Nanobody variants against Arabidopsis MLP328

The target is MLP-like protein 328 (MLP328) from Arabidopsis thaliana. The site lies along its N-terminal strand and takes in parts of the neighbouring strands, a helix and the loop leading into that helix. The binder is a 123-residue nanobody that approaches through CDR2 and CDR3. All structures and changes in binding described here are computed, not measured.

Target sequence: MATSGTYVTEVPLKGSAEKHYKRWRSENHLFPDAIGHHIQGVTIHDGEWDSHGAIKIWNYTCDGKPEVFKERREIDDENMAVTFRGLEGHVMEQLKVYDVIFQFIQKSPDDIICKITMIWEKQNDDMPEPSNYMKFVKSLAADMDDHVLKA

Starting nanobody: AVQLQASGGGFVQPGGSLRLSCAASGFTFDEYAMGWFRQAPGKEREFVSAISWAGDTTYYADSVKGRFTISRDNSKNTVYLQMNSLRAEDTATYYCAADEYILLGDYDQYEYWGQGTQVTVSS

The predicted pose of the binder on its target:
Amino acid sequence: MATSGTYVTEVPLKGSAEKHYKRWRSENHLFPDAIGHHIQGVTIHDGEWDSHGAIKIWNYTCDGKPEVFKERREIDDENMAVTFRGLEGHVMEQLKVYDVIFQFIQKSPDDIICKITMIWEKQNDDMPEPSNYMKFVKSLAADMDDHVLKA
Amino acid sequence: AVQLQASGGGFVQPGGSLRLSCAASGFTFDEYAMGWFRQAPGKEREFVSAISWAGDTTYYADSVKGRFTISRDNSKNTVYLQMNSLRAEDTATYYCAADEYILLGDYDQYEYWGQGTQVTVSS
């Protein structure tokens, strides 16, 4: 029975990797208006919207349940990747390690891939694996696609 | 019914090459990541390689990097493992597996598994 692991998937998106990256890196305040059925709020706990090391609090609905998640982000502009490192929240009751990396890769002029890597460790052997959270973050990336194009 | 049919195994001398194929049916192949695993007699099954659903992301075990290449052809519902510079320690039954995500680390519970194909490297 595995107590830790890594999930990796890719979400096909349209448009500019730079614009998608900017949304996830710096513009999380736009998430509730864009994908409000998933994300009801994002607030700054520490730092600025675009700061490496900023701490943000997310209010979201996963599997029909409202949850709260606090993360510190790491910004990697060279690779157009942002890492959300889990600090507190409903997910941290299940997991002692929960880091999610979103990387945006331009494949052609109009096609990009969002590579999502989730690194996790269970709080204990009795906790479920976080496949529901992987499905959730995959949905966030997919549903944000149209809203980045419209902006 | 889901099937993953691995083939292309056989006997080969050290330094030789083999190409494994895994033909898939019964699920939407182009929505699934694919992996190759191997198991030698008396040893635990170990990760060899994985490829994302679109083929853009690949991973390899350290023991096979530079020698093995994973690829896929979504039009043929087939994943491949090109094995070059084979060594005696590569002798094993090779299994293909499928899952919605690439699964790495200690976690190897892929949703679907094939029956495997034997690779024997002997001088």

Numbering runs sequentially along each chain and follows no antibody scheme. Each candidate is made from the best design so far, called the baseline, and compared with it.

1. With tryptophan in place of Ile102 in CDR3, the nanobody's predicted affinity sinks far below that of the starting design. The isoleucine lies against target Val8, and the two share a main-chain hydrogen bond. The variant cannot be placed reliably on the target, so its contacts are unknown, but an indole may be too bulky to let the backbones pair. The baseline stays as it is.

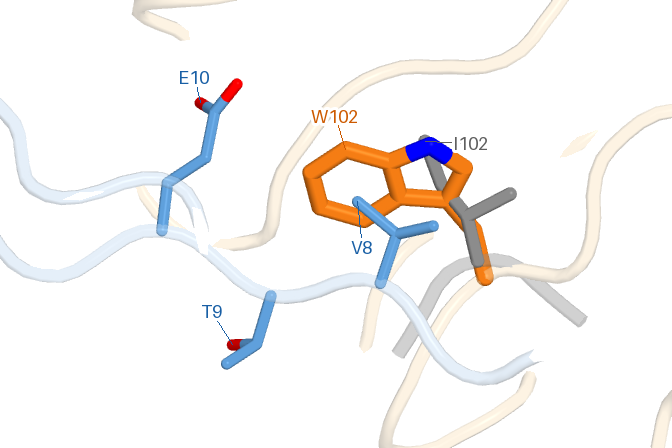
Tryptophan in place of Ile102 near target Val8, Thr9 and Glu10, with the old side chain in gray, the new one in orange and target residues in blue. These views use one predicted model apiece and draw its polar contacts as dashes; the description keeps to bonds found in a majority of the models.

2. Glutamine in place of Trp53 in CDR2, together with threonine in place of Tyr101 in CDR3, is predicted to weaken binding. Trp53 rests on target Pro12 and hydrogen-bonds to the backbone of target Glu10, while Tyr101 covers target Thr9 and Met134. No dependable model of the new complex emerges. Giving up aromatic surface is a plausible cost, though it cannot be assigned to either substitution, and neither is kept.

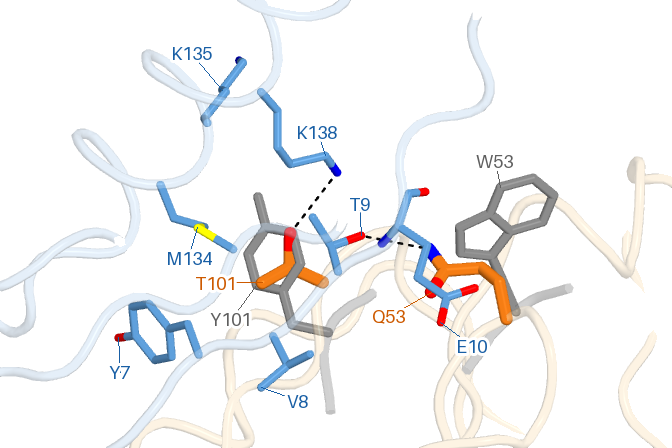
Glutamine in place of Trp53 and threonine in place of Tyr101, with target Tyr7 through Glu10, Met134, Lys135 and Lys138.

3. Applied to the baseline, tryptophan in place of Tyr101 and serine in place of Asp106, both in CDR3, strongly favor binding in the model. Where the tyrosine meets target Thr9 and Met134, the larger indole spans Tyr7 on the strand and Ser131, Met134 and Lys135 on the helix. Asp106 only grazes target Ala2 and Ser4, whereas the serine sits against target Trp120 and hydrogen-bonds to Glu129. Broader packing and the removal of a negative charge near that glutamate could both help, but their shares cannot be separated. Both substitutions enter the baseline.

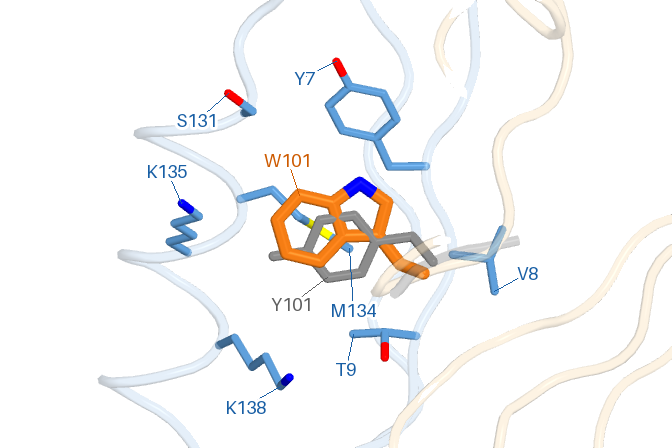
Tryptophan in place of Tyr101, with target Tyr7, Val8, Thr9, Ser131, Met134, Lys135 and Lys138.

4. This candidate puts histidine in place of Leu104 and aspartate in place of Ser106 in CDR3, and the computed outcome is a steep decline in binding. Leu104 contacts target Thr6 and pairs with it backbone to backbone, while Ser106 engages target Trp120 and Glu129. The variant's position is too uncertain to read contacts from. Histidine might disturb the pairing, aspartate might be repelled by Glu129, or both. The baseline keeps its leucine and serine.

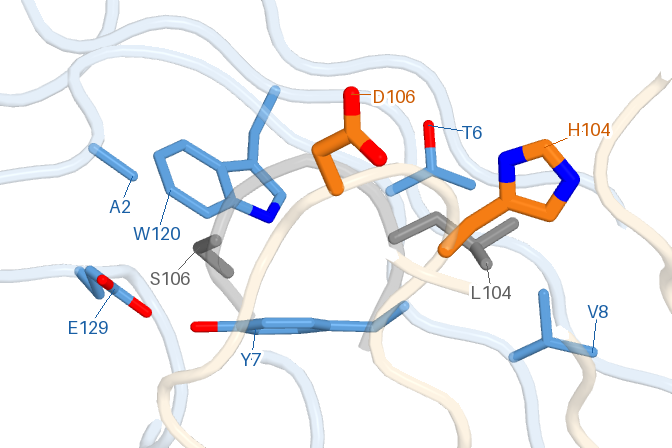
Histidine in place of Leu104 and aspartate in place of Ser106, with target Ala2, Thr6, Tyr7, Val8, Trp120 and Glu129.

5. Modelling suggests that, with asparagine in place of Asp56 in CDR2, the binder loses affinity. The aspartate has mixed surroundings, lying near the like charge of target Glu10 but forming a salt bridge with target Lys107. The neutral amide merely brushes those residues and target Ile113. Since the two side chains are nearly the same shape, the salt bridge seems to be worth more than relief from the repulsion. Asp56 stays.

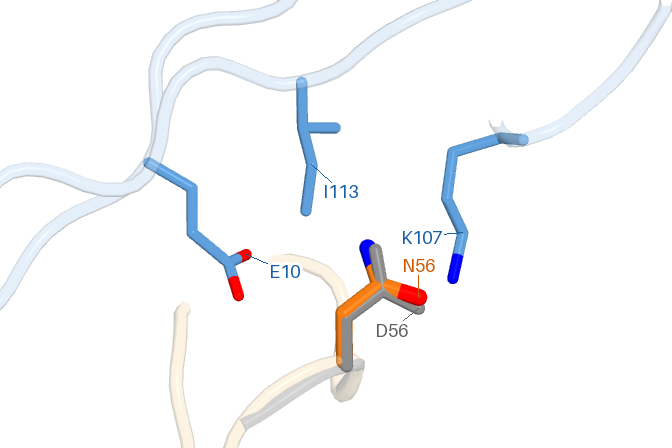
Asparagine in place of Asp56, with target Glu10, Lys107 and Ile113.

6. With phenylalanine in place of Ile102 and aspartate in place of Ser106, predicted binding is much weaker than in the baseline. These CDR3 positions otherwise supply the pairing with target Val8 and the contacts with target Trp120 and Glu129, and the variant yields no trustworthy bound arrangement. The result echoes both the aromatic ring of candidate 1 and the aspartate of candidate 4, so either substitution could be responsible. Neither goes forward.

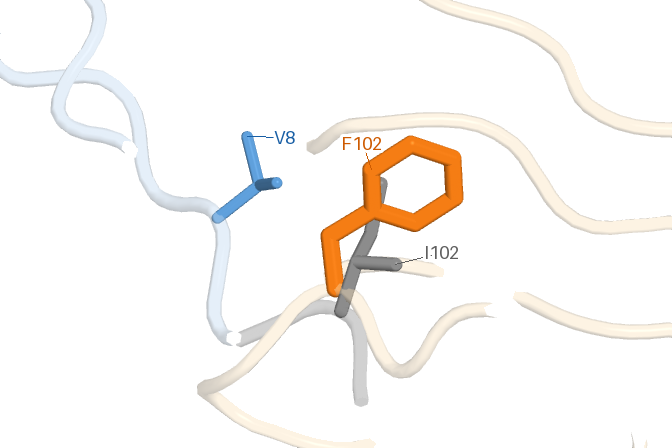
Phenylalanine in place of Ile102, with target Val8.

7. With serine in place of Ala54 in CDR2, the expected affinity rises far above the baseline. The alanine has no consistent contact with the target, but the added hydroxyl hydrogen-bonds to target Glu10, a carboxylate that binder Ser52 and Thr57 also engage. Binder Trp53 now leans on Glu10 too, while binder Asp108 comes near the like charge of target Glu129. The likely gain is another donor for Glu10 at very little cost in bulk. Ser54 joins the baseline.

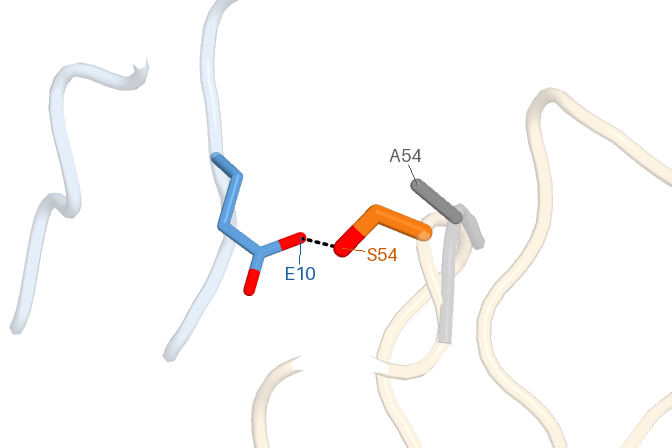
Serine in place of Ala54, with target Glu10.

8. Tryptophan in place of Ile102, now in a binder carrying Ser54, Trp101 and Ser106, is predicted to weaken binding greatly. The isoleucine still holds target Val8 through packing and a main-chain hydrogen bond, and once more the tryptophan variant has no well-defined placement. Gains elsewhere apparently do not compensate for a large ring here. Ile102 is retained.

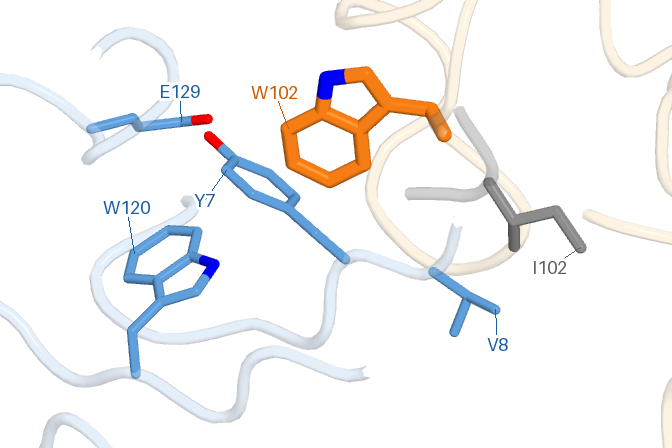
Tryptophan in place of Ile102, with target Tyr7, Val8, Trp120 and Glu129.

9. Applied to the baseline, glutamine in place of Leu103 in CDR3 probably disfavors binding in the model. Both side chains lie against target Tyr7, and the variant no longer has binder Asp108 close to target Glu129, which should if anything help. The contacts therefore do not explain the result, although a neutral amide may be a poorer partner for the ring than leucine. The substitution is left out.

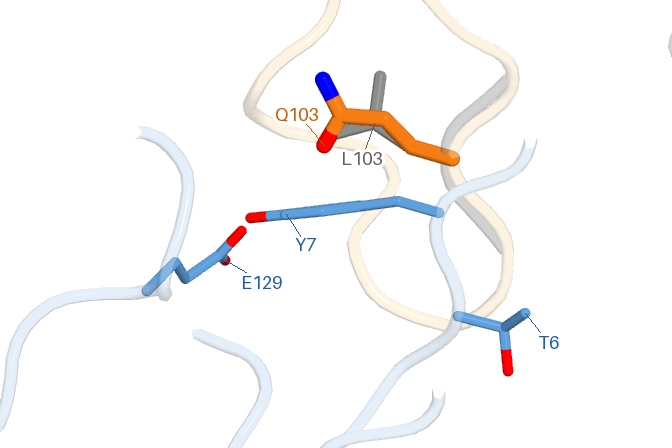
Glutamine in place of Leu103, with target Thr6, Tyr7 and Glu129.

10. Arginine goes in place of Thr57 in CDR2, and the predicted outcome is a large decline in binding. Threonine hydrogen-bonds to target Glu10, while the arginine variant gives no reliable complex to inspect. A positive charge might look attractive beside a glutamate, but target Lys115 is also nearby, and so long a side chain may be unable to reproduce the hydroxyl's short-range bond. Thr57 remains.

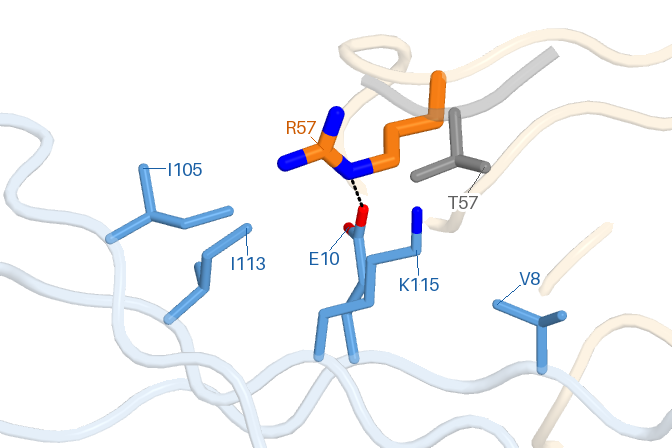
Arginine in place of Thr57, with target Val8, Glu10, Ile105, Ile113 and Lys115.

11. Modelling suggests that, with arginine in place of Leu103, the binder gains affinity. The arginine preserves leucine's contact with target Tyr7 and adds a salt bridge to target Glu129. It can lie along an aromatic ring while presenting its charge beyond it. Glutamine also keeps the Tyr7 contact without improving the prediction, which points to the salt bridge as the benefit. Arg103 is carried forward.

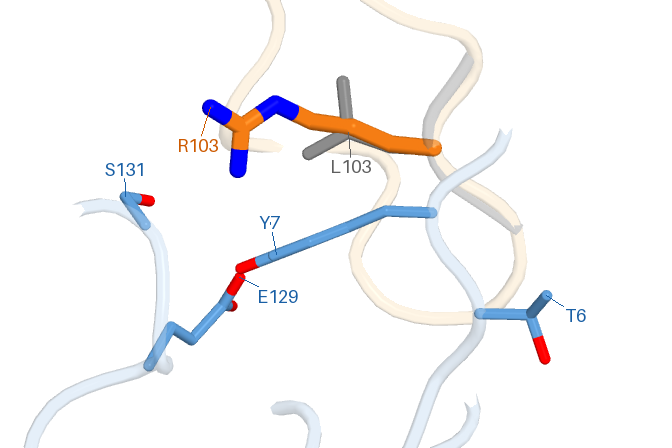
Arginine in place of Leu103, with target Thr6, Tyr7, Glu129 and Ser131.

12. With valine in place of Ile102, computed binding is about as strong as in the baseline. Valine maintains both the main-chain hydrogen bond and the packing with target Val8. Elsewhere, binder Ser54 gains a backbone hydrogen bond to target Glu10, and binder Tyr59 loses its contact with Val8. Set beside the tryptophan results, this suggests that a compact, beta-branched side chain suffices. With no clear gain, the baseline keeps isoleucine.

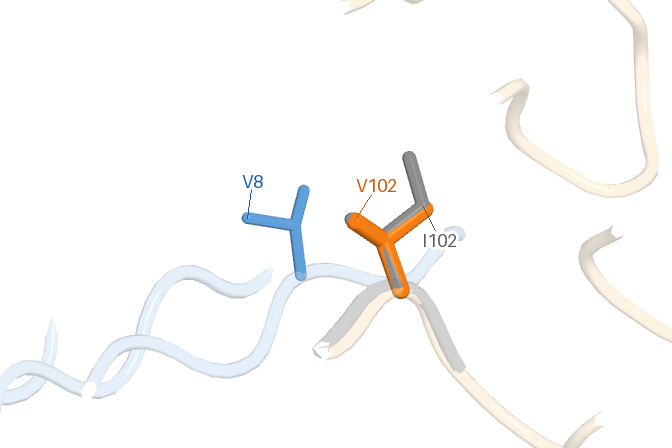
Valine in place of Ile102, with target Val8.

13. With lysine in place of Thr57, predicted affinity falls below the baseline. The hydrogen bond to target Glu10 disappears, and the lysine settles against target Lys115, bringing two positive charges together. New hydrogen bonds from binder Tyr59 to Lys115 and from binder Arg103 to target Ser131 apparently do not make up the difference. As with arginine, a long basic side chain seems ill suited to this position, and threonine stays.

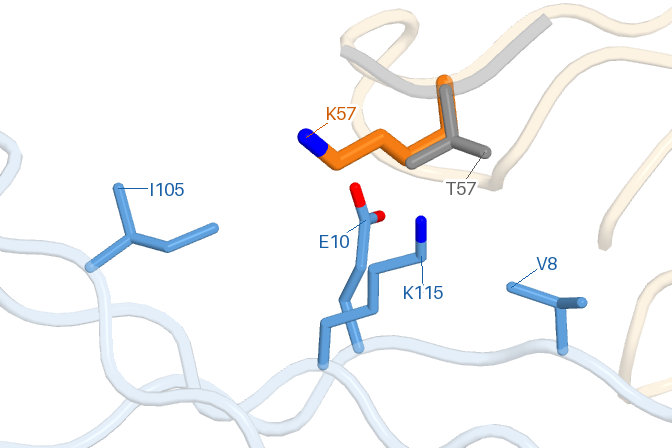
Lysine in place of Thr57, with target Val8, Glu10, Ile105 and Lys115.

14. Applied to the baseline, aspartate in place of Glu100 in CDR3 is roughly neutral for predicted binding. Although Glu100 forms a salt bridge with target Lys138 in the starting design, in this baseline it only skims target Thr9 and Lys135. Aspartate makes similarly glancing contact with Thr9 and Lys138, and binder Trp101 loses its packing against Thr9. The position appears peripheral, at least for these two acids, and the baseline is unchanged.

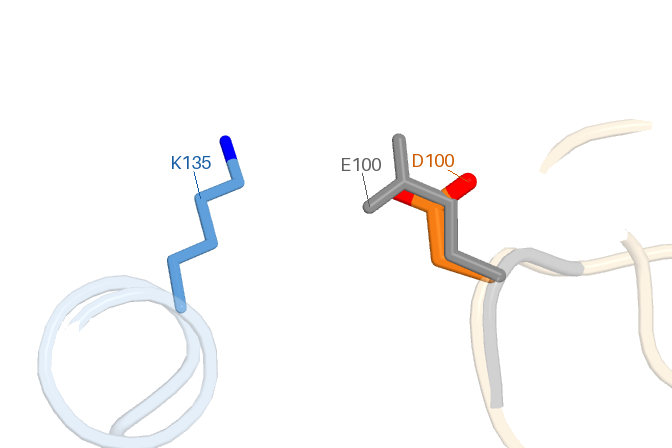
Aspartate in place of Glu100, with target Lys135.

The best design overall is candidate 11, which carries serine in place of Ala54, tryptophan in place of Tyr101, arginine in place of Leu103 and serine in place of Asp106. It is predicted to bind far better than the starting nanobody, and its interface is modelled with confidence.

Final sequence: AVQLQASGGGFVQPGGSLRLSCAASGFTFDEYAMGWFRQAPGKEREFVSAISWSGDTTYYADSVKGRFTISRDNSKNTVYLQMNSLRAEDTATYYCAADEWIRLGSYDQYEYWGQGTQVTVSS

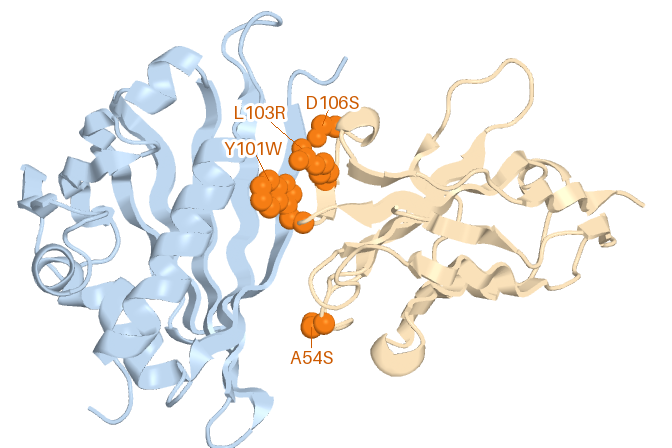
The whole final complex, with the target in pale blue, the binder in pale orange and the side chains that differ from the start as orange spheres.

The predictions favor a binder whose CDR3 pairs with the target's N-terminal strand, through main-chain hydrogen bonds from position 102 to target Val8 and from Leu104 to target Thr6. Position 102 does best with a compact hydrophobic residue, isoleucine or valine, and position 103 with an arginine that reaches both target Tyr7 and Glu129. Tryptophan at 101, bridging strand and helix, and serine at 106, beside target Trp120 and Glu129, are favored as a pair.

In CDR2, the predictions favor small hydroxyl side chains at 52, 54 and 57 gathered around target Glu10, with Trp53 covering target Pro12 and an aspartate at 56 to meet target Lys107. They argue against tryptophan at 102, long basic residues at 57, loss of the charge at 56 and probably glutamine at 103. Phenylalanine at 102, histidine at 104, aspartate at 106 and smaller polar residues at 53 and 101 also warrant caution, though each is tested only in combination with another change.